The starting design is a 116-residue nanobody (VHH) facing a YjbQ family protein from Methanosarcina sp., possibly one domain of it. How the nanobody sits is unclear, because it has no reliably predicted position on the target. All structures and outcomes here come from computational prediction of the interface, not from measurement.

Target sequence: MPVETREISVTAKEDCGIVNITEMVSEEVENSKIRSGTVTVFCIGSTGAITTMEFELNLSKDVEETLNELIPLNKDYHHHKTWGDFNGGSHLRSLIVGPSLTVPFVEKKLTLGTWQQIVYINFDRIKKVRKIVLQIIGEF

Starting nanobody: EVQLVESGGGLVQAGGSLRLFCAASGFTVSDYDTAWLRQAPGKRREWVALINTLGKANYADSVKDRFTISRDNAKNTVSLQMNSLKPEDTAIYFCARKDDIIPALWGQGTQVTVSS

The predicted pose of the binder on its target:
Amino acid sequence: MPVETREISVTAKEDCGIVNITEMVSEEVENSKIRSGTVTVFCIGSTGAITTMEFELNLSKDVEETLNELIPLNKDYHHHKTWGDFNGGSHLRSLIVGPSLTVPFVEKKLTLGTWQQIVYINFDRIKKVRKIVLQIIGEF
Amino acid sequence: EVQLVESGGGLVQAGGSLRLFCAASGFTVSDYDTAWLRQAPGKRREWVALINTLGKANYADSVKDRFTISRDNAKNTVSLQMNSLKPEDTAIYFCARKDDIIPALWGQGTQVTVSS
């Protein structure tokens, strides 16, 4: 079964920057030799996440506010005793949301819903360029 | 080759000061977080100070206001200024490069002994 591995770079603001990467993923699938299959979208690093959402301003605010309530970044987590980097909340958010997802595509079209976009979220305490691996598996 | 080398350890009387250095080779020190940790005899290694890629410093409560971490990008070094030293500061001090993806890089350590 054919496999193509691609990499994209995405920059998002600190703490809860959300970036719609749907067009970037779609473009890499279009540029591949694979016509139908799956694409795995994987964020390299333990302070970022990949998921889907309706990508619009008010929901993005709700995401940040909800995470601030459930997993506040300014709380003194046990992880801070390991390195003193004060990013324990960033790691917890990442492991709960998850670093990857797999999206099917048919005839080069991602099978996303109308209000469903692929997003990268930066939970780190600094603005960061993040590498995201796209692994495309399928048939010509 | 990629390495960290600590220096500046020694014997000092309580209340004195000492400055440790961590020299990086094979990589640019400002591209990573750099931490100082210490291990006293019979104790677990504990974090002491960290300087992040943006130059922000963080300190363990036990050394806050006495120790200062700084980075010299021109010399590719990180240093730890230790003031008002106490016998409980006696330990082997290690510098480490913290990375998001690969295991931490450690130096060999430098002994600090604070006599009463």

Residues are numbered sequentially along each chain, without an antibody numbering scheme. Mutations are always in the nanobody, and each mutant is compared with the parent sequence, the best design so far.

## Mutant 1: positions 54 and 100

Problem: What does L54F+D100Y do, placing aromatic rings in CDR2 and CDR3?

Solution: It ranks worse. Neither design has a dependable placement, so contacts cannot explain the difference. The parent sequence stays.

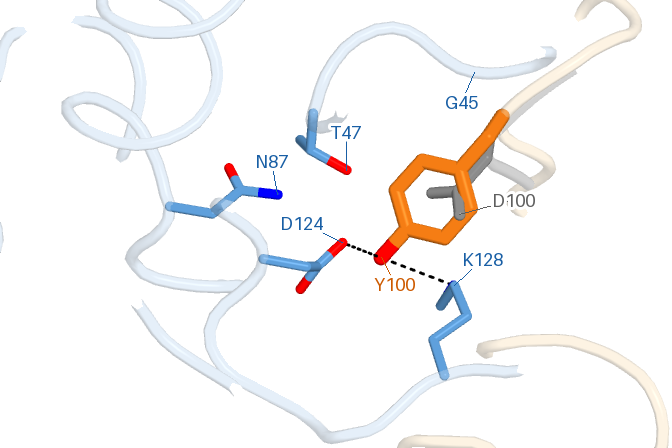
D100Y near target Gly45, Thr47, Asp124 and Lys128, with the old side chain gray, the new one orange and target residues blue. Throughout, dashed lines are the polar contacts of just the one model drawn; some don't hold up in repeat predictions, and the text doesn't count them.

## Mutant 2: positions 33 and 101

Problem: D33E+I101F lengthens a CDR1 acid and enlarges a hydrophobic CDR3 residue. How does it fare?

Solution: This mutant is expected to be a weaker binder and is dropped. Its position remains uncertain, leaving no contacts to interpret.

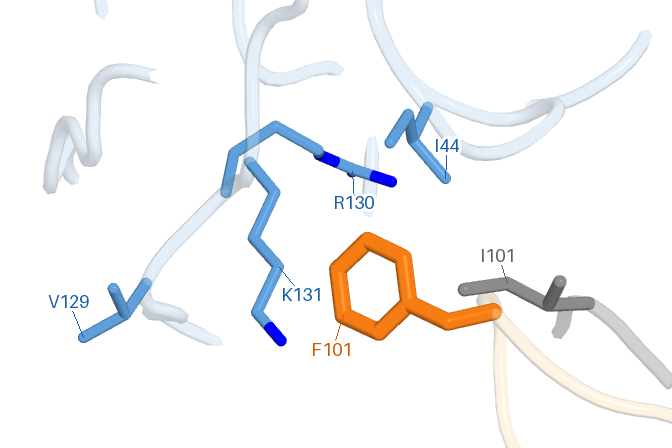
I101F with target Ile44, Val129, Arg130 and Lys131.

## Mutant 3: position 101

Problem: What happens with I101S, which makes this CDR3 residue small and polar?

Solution: The modelled interaction gets stronger, and I101S is carried forward. The nanobody now takes a defined position, with Ser101 against target Ile44. Its neighbour Asp100 hydrogen-bonds to target Ser46 and Thr47 and forms salt bridges with Lys128 and Arg130. A small side chain at 101 may let the loop approach closely enough to make these contacts.

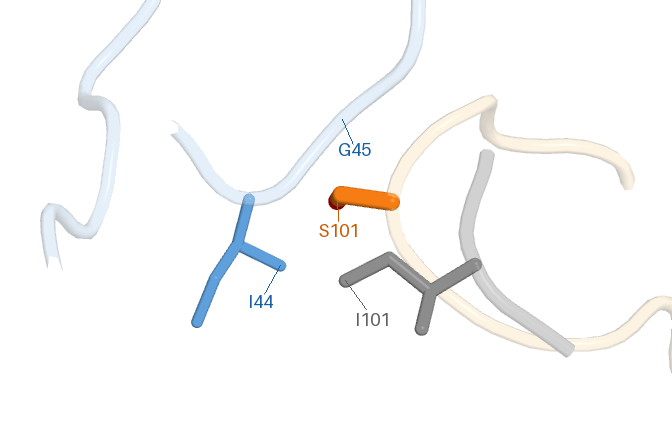
I101S beside target Ile44 and Gly45.

## Mutant 4: positions 53 and 54

Problem: How does T53P+L54H, a proline and a histidine in CDR2, compare?

Solution: The ranking is essentially unchanged, so the parent sequence stays. Pro53 rests against target Ile126, which Thr53 only grazes, while His54 gives up most of Leu54's contact with that residue. Binder Asp100 also gains contact with target Gly45. The gains and the loss may cancel.

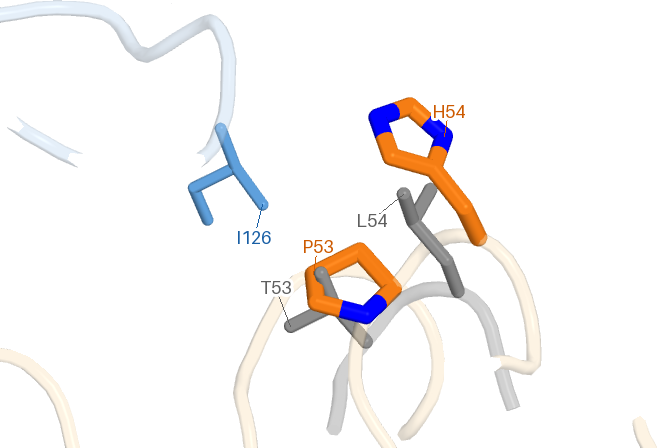
T53P+L54H around target Ile126.

## Mutant 5: positions 100 and 104

Problem: What follows from D100H+A104L, both in CDR3?

Solution: It ranks far worse, and its placement becomes uncertain. Histidine lacks the negative charge that pairs Asp100 with target Lys128 and Arg130. Leucine adds bulk where Ala104 already meets target Trp83. Either could be responsible, and neither is kept.

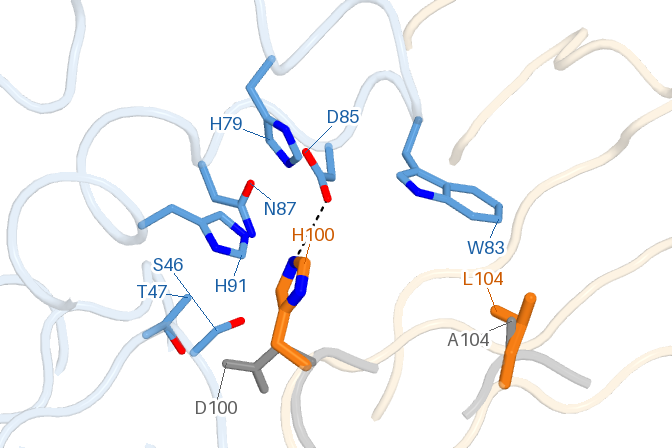
D100H+A104L with target Ser46, Thr47, Trp83 and Asp85.

## Mutant 6: positions 53 and 58

Problem: T53R+N58D puts two opposite charges into CDR2. What is the result?

Solution: The modelled interaction gets much weaker, with no clear binding position, and the pair is discarded. In the parent sequence, Thr53 brushes target Ile126, while Asn58 hydrogen-bonds to the target's Gly84 backbone and lies against Phe86. Arginine may suit the hydrophobic Ile126 poorly, and aspartate lacks asparagine's side-chain hydrogen-bond donor.

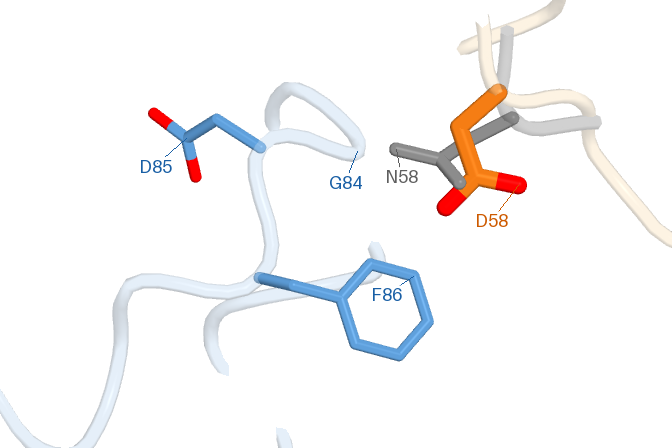
N58D beside target Gly84, Asp85 and Phe86.

## Mutant 7: positions 33 and 100

Problem: What comes of D33N+D100N, which turns acids in CDR1 and CDR3 into amides?

Solution: A weaker binder is expected, and the parent sequence stays. Asp33 lies near target Asp85, and Asp100 near target Asp124, so neutralizing them could ease repulsion. But Asn100 cannot form the salt bridges to target Lys128 and Arg130, which may matter more. The mutant has no settled position to confirm this.

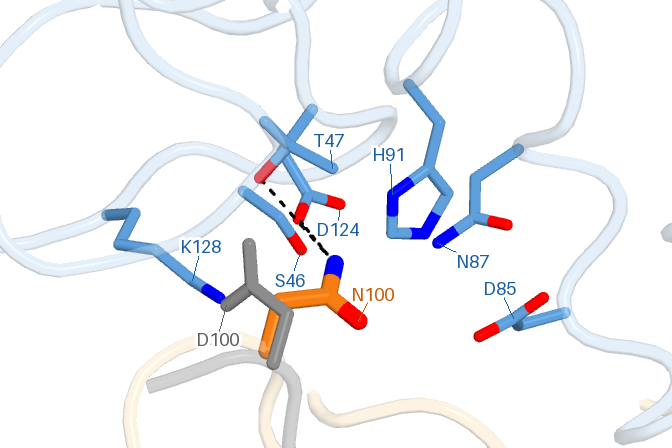
D100N among target Ser46, Thr47, Asp124 and Lys128.

## Mutant 8: positions 58 and 100

Problem: N58S+D100E shortens a CDR2 side chain and lengthens a CDR3 acid. How does it rank?

Solution: Worse, so it is set aside, and it cannot be placed reliably. Glutamate keeps the charge, but its extra carbon may misalign the hydrogen bonds Asp100 makes to target Ser46 and Thr47. Serine may also fall short of Asn58's partners, target Gly84 and Phe86.

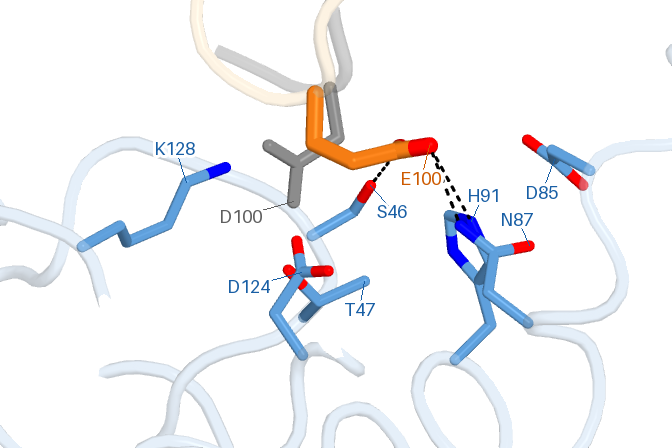
D100E with target Ser46, Thr47, Asp124 and Lys128.

## Mutant 9: positions 99 and 100

Problem: What does D99E+D100E do, lengthening two neighbouring CDR3 acids?

Solution: The modelled interaction weakens sharply and the placement is again uncertain. Asp99 only skims target Lys128, whereas Asp100 holds a whole polar network. Since both charges are preserved, this loop appears sensitive to side-chain length. Both aspartates stay.

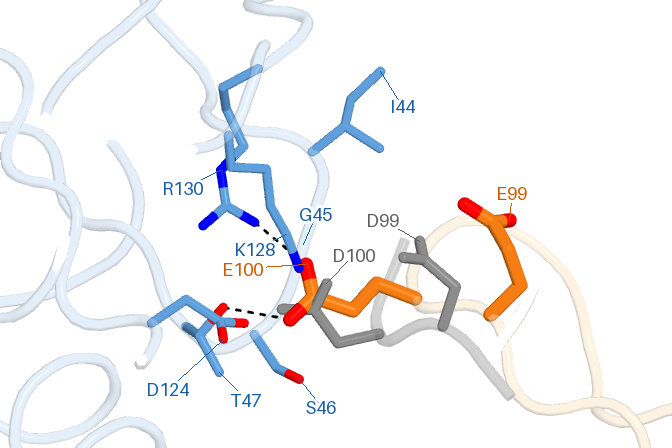
D99E+D100E near target Ser46, Thr47, Lys128 and Arg130.

## Mutant 10: position 101

Problem: How does S101D, an additional acid in CDR3, perform?

Solution: It ranks worse and is not kept. Ser101 touches target Ile44, while the Asp101 mutant has no defined position. Despite the target's basic residues nearby, a charge may be costly against a hydrophobic side chain and next to two other binder acids.

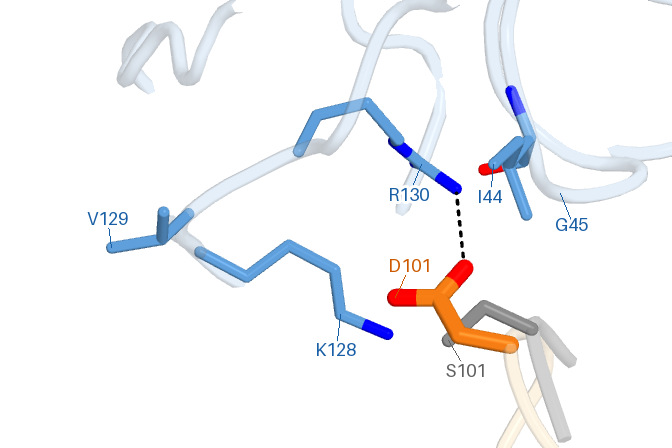
S101D with target Ile44, Gly45, Lys128 and Arg130.

## Mutant 11: positions 58 and 98

Problem: What is the effect of N58A+K98G, trimming side chains in CDR2 and CDR3?

Solution: This mutant is expected to be a much weaker binder, with no trustworthy placement, and is dropped. Glycine removes the side chain with which Lys98 leans on target Trp83 and forms a salt bridge to Asp85. Alanine removes the amide that Asn58 presents to target Gly84 and Phe86. Both thin out contact with the same target loop.

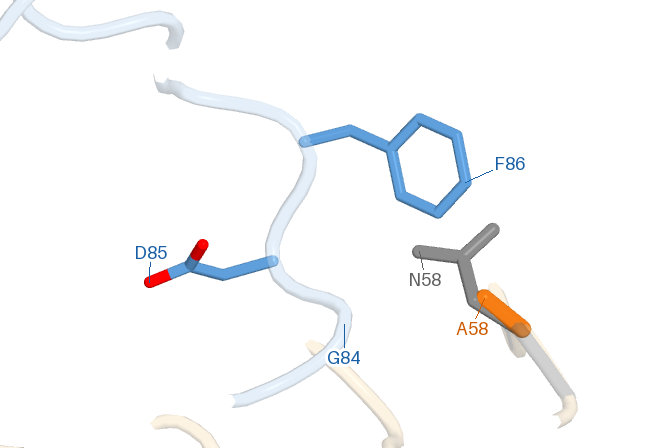
N58A laid onto the parent sequence's pose, beside target Gly84, Asp85 and Phe86.

## Mutant 12: positions 54 and 101

Problem: L54D+S101D adds an acid to both CDR2 and CDR3. What happens?

Solution: The ranking gets worse, the position is unresolved, and the parent sequence stays. Leu54 and Ser101 lie against target Ile126 and Ile44 respectively, both unlikely partners for a charge. S101D is unfavorable by itself, so the effect of L54D is unknown.

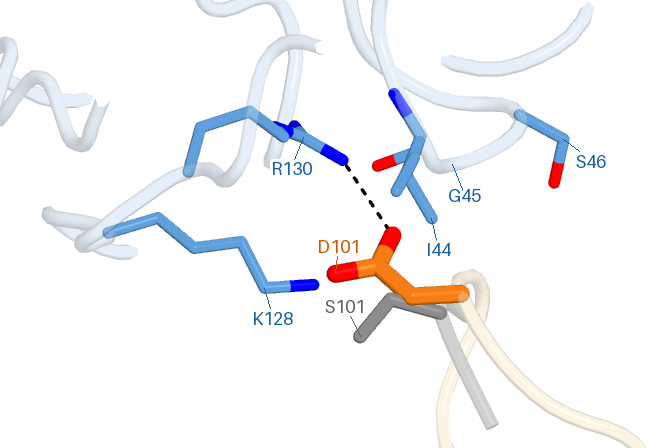
S101D near target Ile44, Ser46, Lys128 and Arg130.

## Mutant 13: positions 50 and 53

Problem: How does L50N+T53P, an amide and a proline in CDR2, fare?

Solution: The modelled interaction gets stronger, and both mutations join the parent sequence. Leu50 lies against target Trp83, Gly84 and Asp85. Asn50 keeps the latter two contacts and hydrogen-bonds to the Trp83 backbone, a plausible use of the loop's exposed polar groups. Pro53 meets target Ile126 more fully than threonine does, this time with Leu54 retained, and binder Asp100 gains contact with target Gly45. Neither mutation is tested alone, so the credit belongs to the pair.

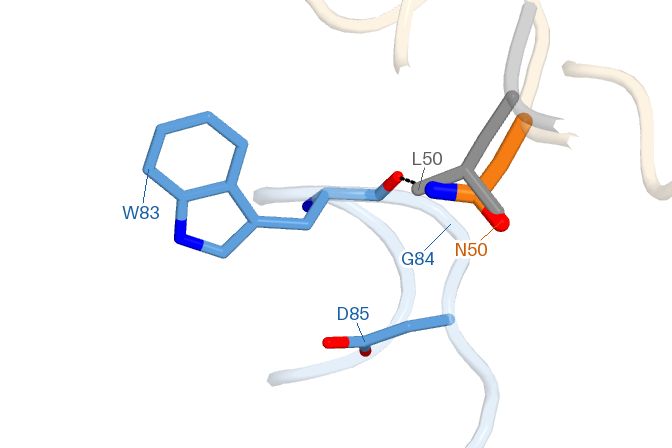
L50N beside target Trp83, Gly84 and Asp85.

## Mutant 14: position 35

Problem: What does the longer side chain of A35M do in CDR1?

Solution: It ranks worse, so Ala35 stays. Met35 contacts target Trp83 more fully, and binder Asn50 gains a hydrogen bond to the target's Gly84 backbone. However, binder Ala104 loses its contact with Trp83. Methionine may crowd the space around the ring, displacing another partner.

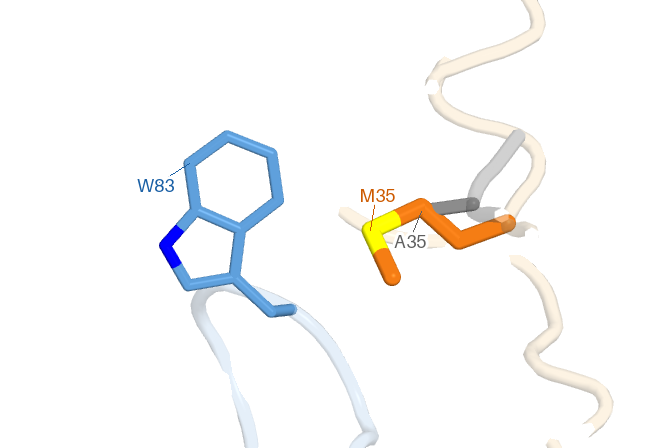
A35M next to target Trp83.

## Mutant 15: position 58

Problem: N58L replaces a CDR2 amide with a hydrophobic group of similar size. What results?

Solution: The mutant is expected to bind more weakly and is discarded. Leu58 still touches target Phe86 but loses the hydrogen bond to the Gly84 backbone. Binder Asn50 shifts its hydrogen bond from target Trp83 to Gly84 and loses contact with Asp85. Asparagine seems to fit this partly polar surface better.

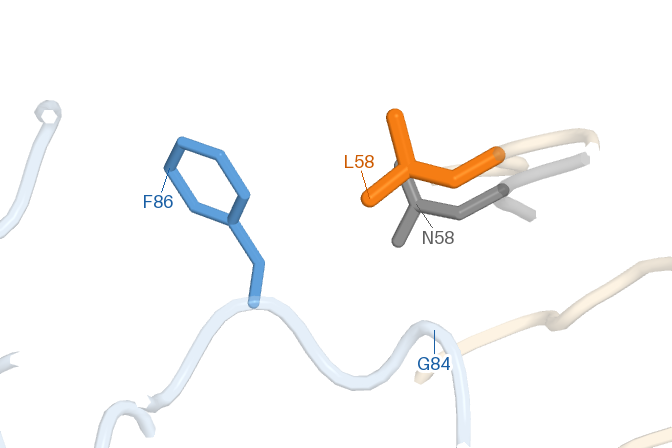
N58L with target Gly84 and Phe86.

## Mutant 16: position 98

Problem: How does K98V, swapping a long basic CDR3 residue for a short branched one, compare?

Solution: A stronger binder is predicted, and K98V is carried forward. Val98 keeps the contact with target Trp83 but gives up the salt bridge to Asp85, while binder Asp100 gains contact with target Ser46. The salt bridge thus appears dispensable. Compact hydrophobic packing, which valine offers and glycine cannot, probably matters more here.

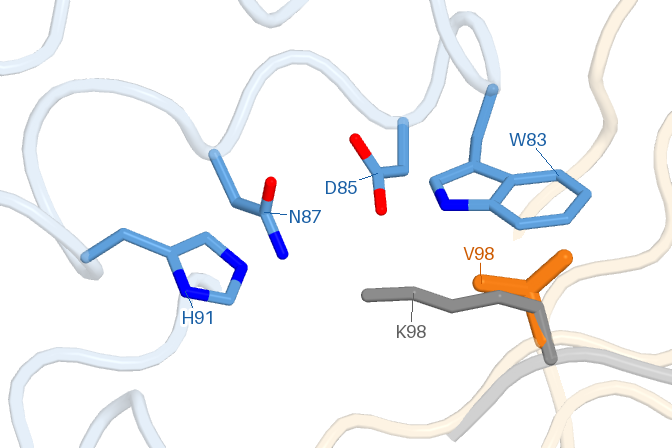
K98V among target Trp83, Asp85, Asn87 and His91.

## Mutant 17: positions 35 and 57

Problem: What happens with A35P+A57K, a proline in CDR1 and a lysine in CDR2?

Solution: It ranks better, and both are kept. Pro35 lies against target Trp83, as Ala35 now does, while position 57 has no consistent target contact before or after. Binder Asp33 gains contact with target Asp85, and Asn50 gains a hydrogen bond to the Gly84 backbone as Asn58 loses its own. Proline may fit where methionine crowds, but these contacts do not clearly explain the gain or assign it to either mutation.

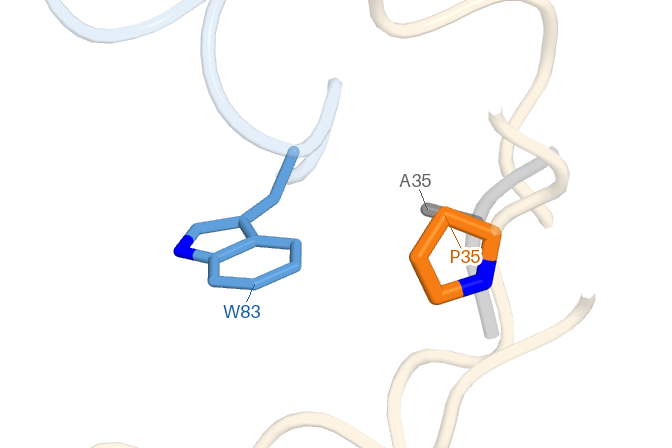
A35P next to target Trp83.

## What this target wants

The best design is A35P+L50N+T53P+A57K+K98V+I101S. It ranks far better than the start, though confidence in its predicted interface is only moderate.

Final nanobody: EVQLVESGGGLVQAGGSLRLFCAASGFTVSDYDTPWLRQAPGKRREWVANINPLGKKNYADSVKDRFTISRDNAKNTVSLQMNSLKPEDTAIYFCARVDDSIPALWGQGTQVTVSS

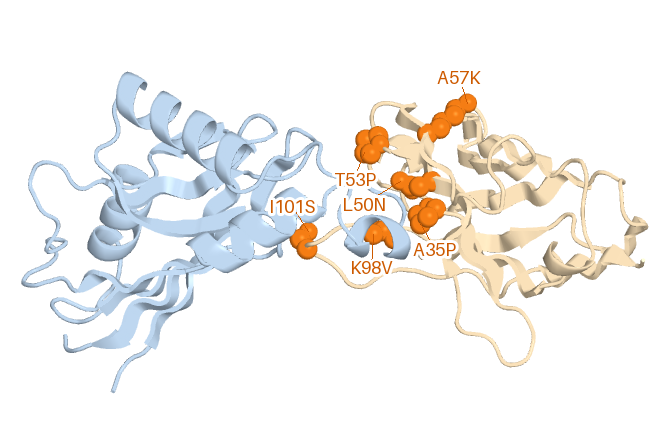
The whole final complex, with the target pale blue, the nanobody pale orange and side chains that differ from the start as orange spheres.

The predictions favor close nonpolar packing around target Trp83, supplied by binder Pro35, Val98 and Ala104 together with framework Leu37, Trp47 and Trp106. Along the same target loop they favor asparagines: binder Asn50 hydrogen-bonds to the backbone, and Asn58 meets Phe86.

At the polar site, they favor a short acid at binder position 100. Asp100 hydrogen-bonds to target Ser46 and Thr47 and pairs with Lys128 and Arg130, while binder Asp99 adds a salt bridge to Lys128. Every mutant replacing Asp100 ranks worse, although each carries a second mutation. Beside it, a small uncharged Ser101 suits target Ile44, and in CDR2 the nonpolar Pro53 and Leu54 cover target Ile126.

The predictions argue against a long side chain at 35, leucine at 58, and bulk or negative charge at 101. Less certainly, because the evidence comes from paired mutations, they also disfavor lengthening the CDR3 acids, removing the side chain at 98, and placing charges against target Ile126.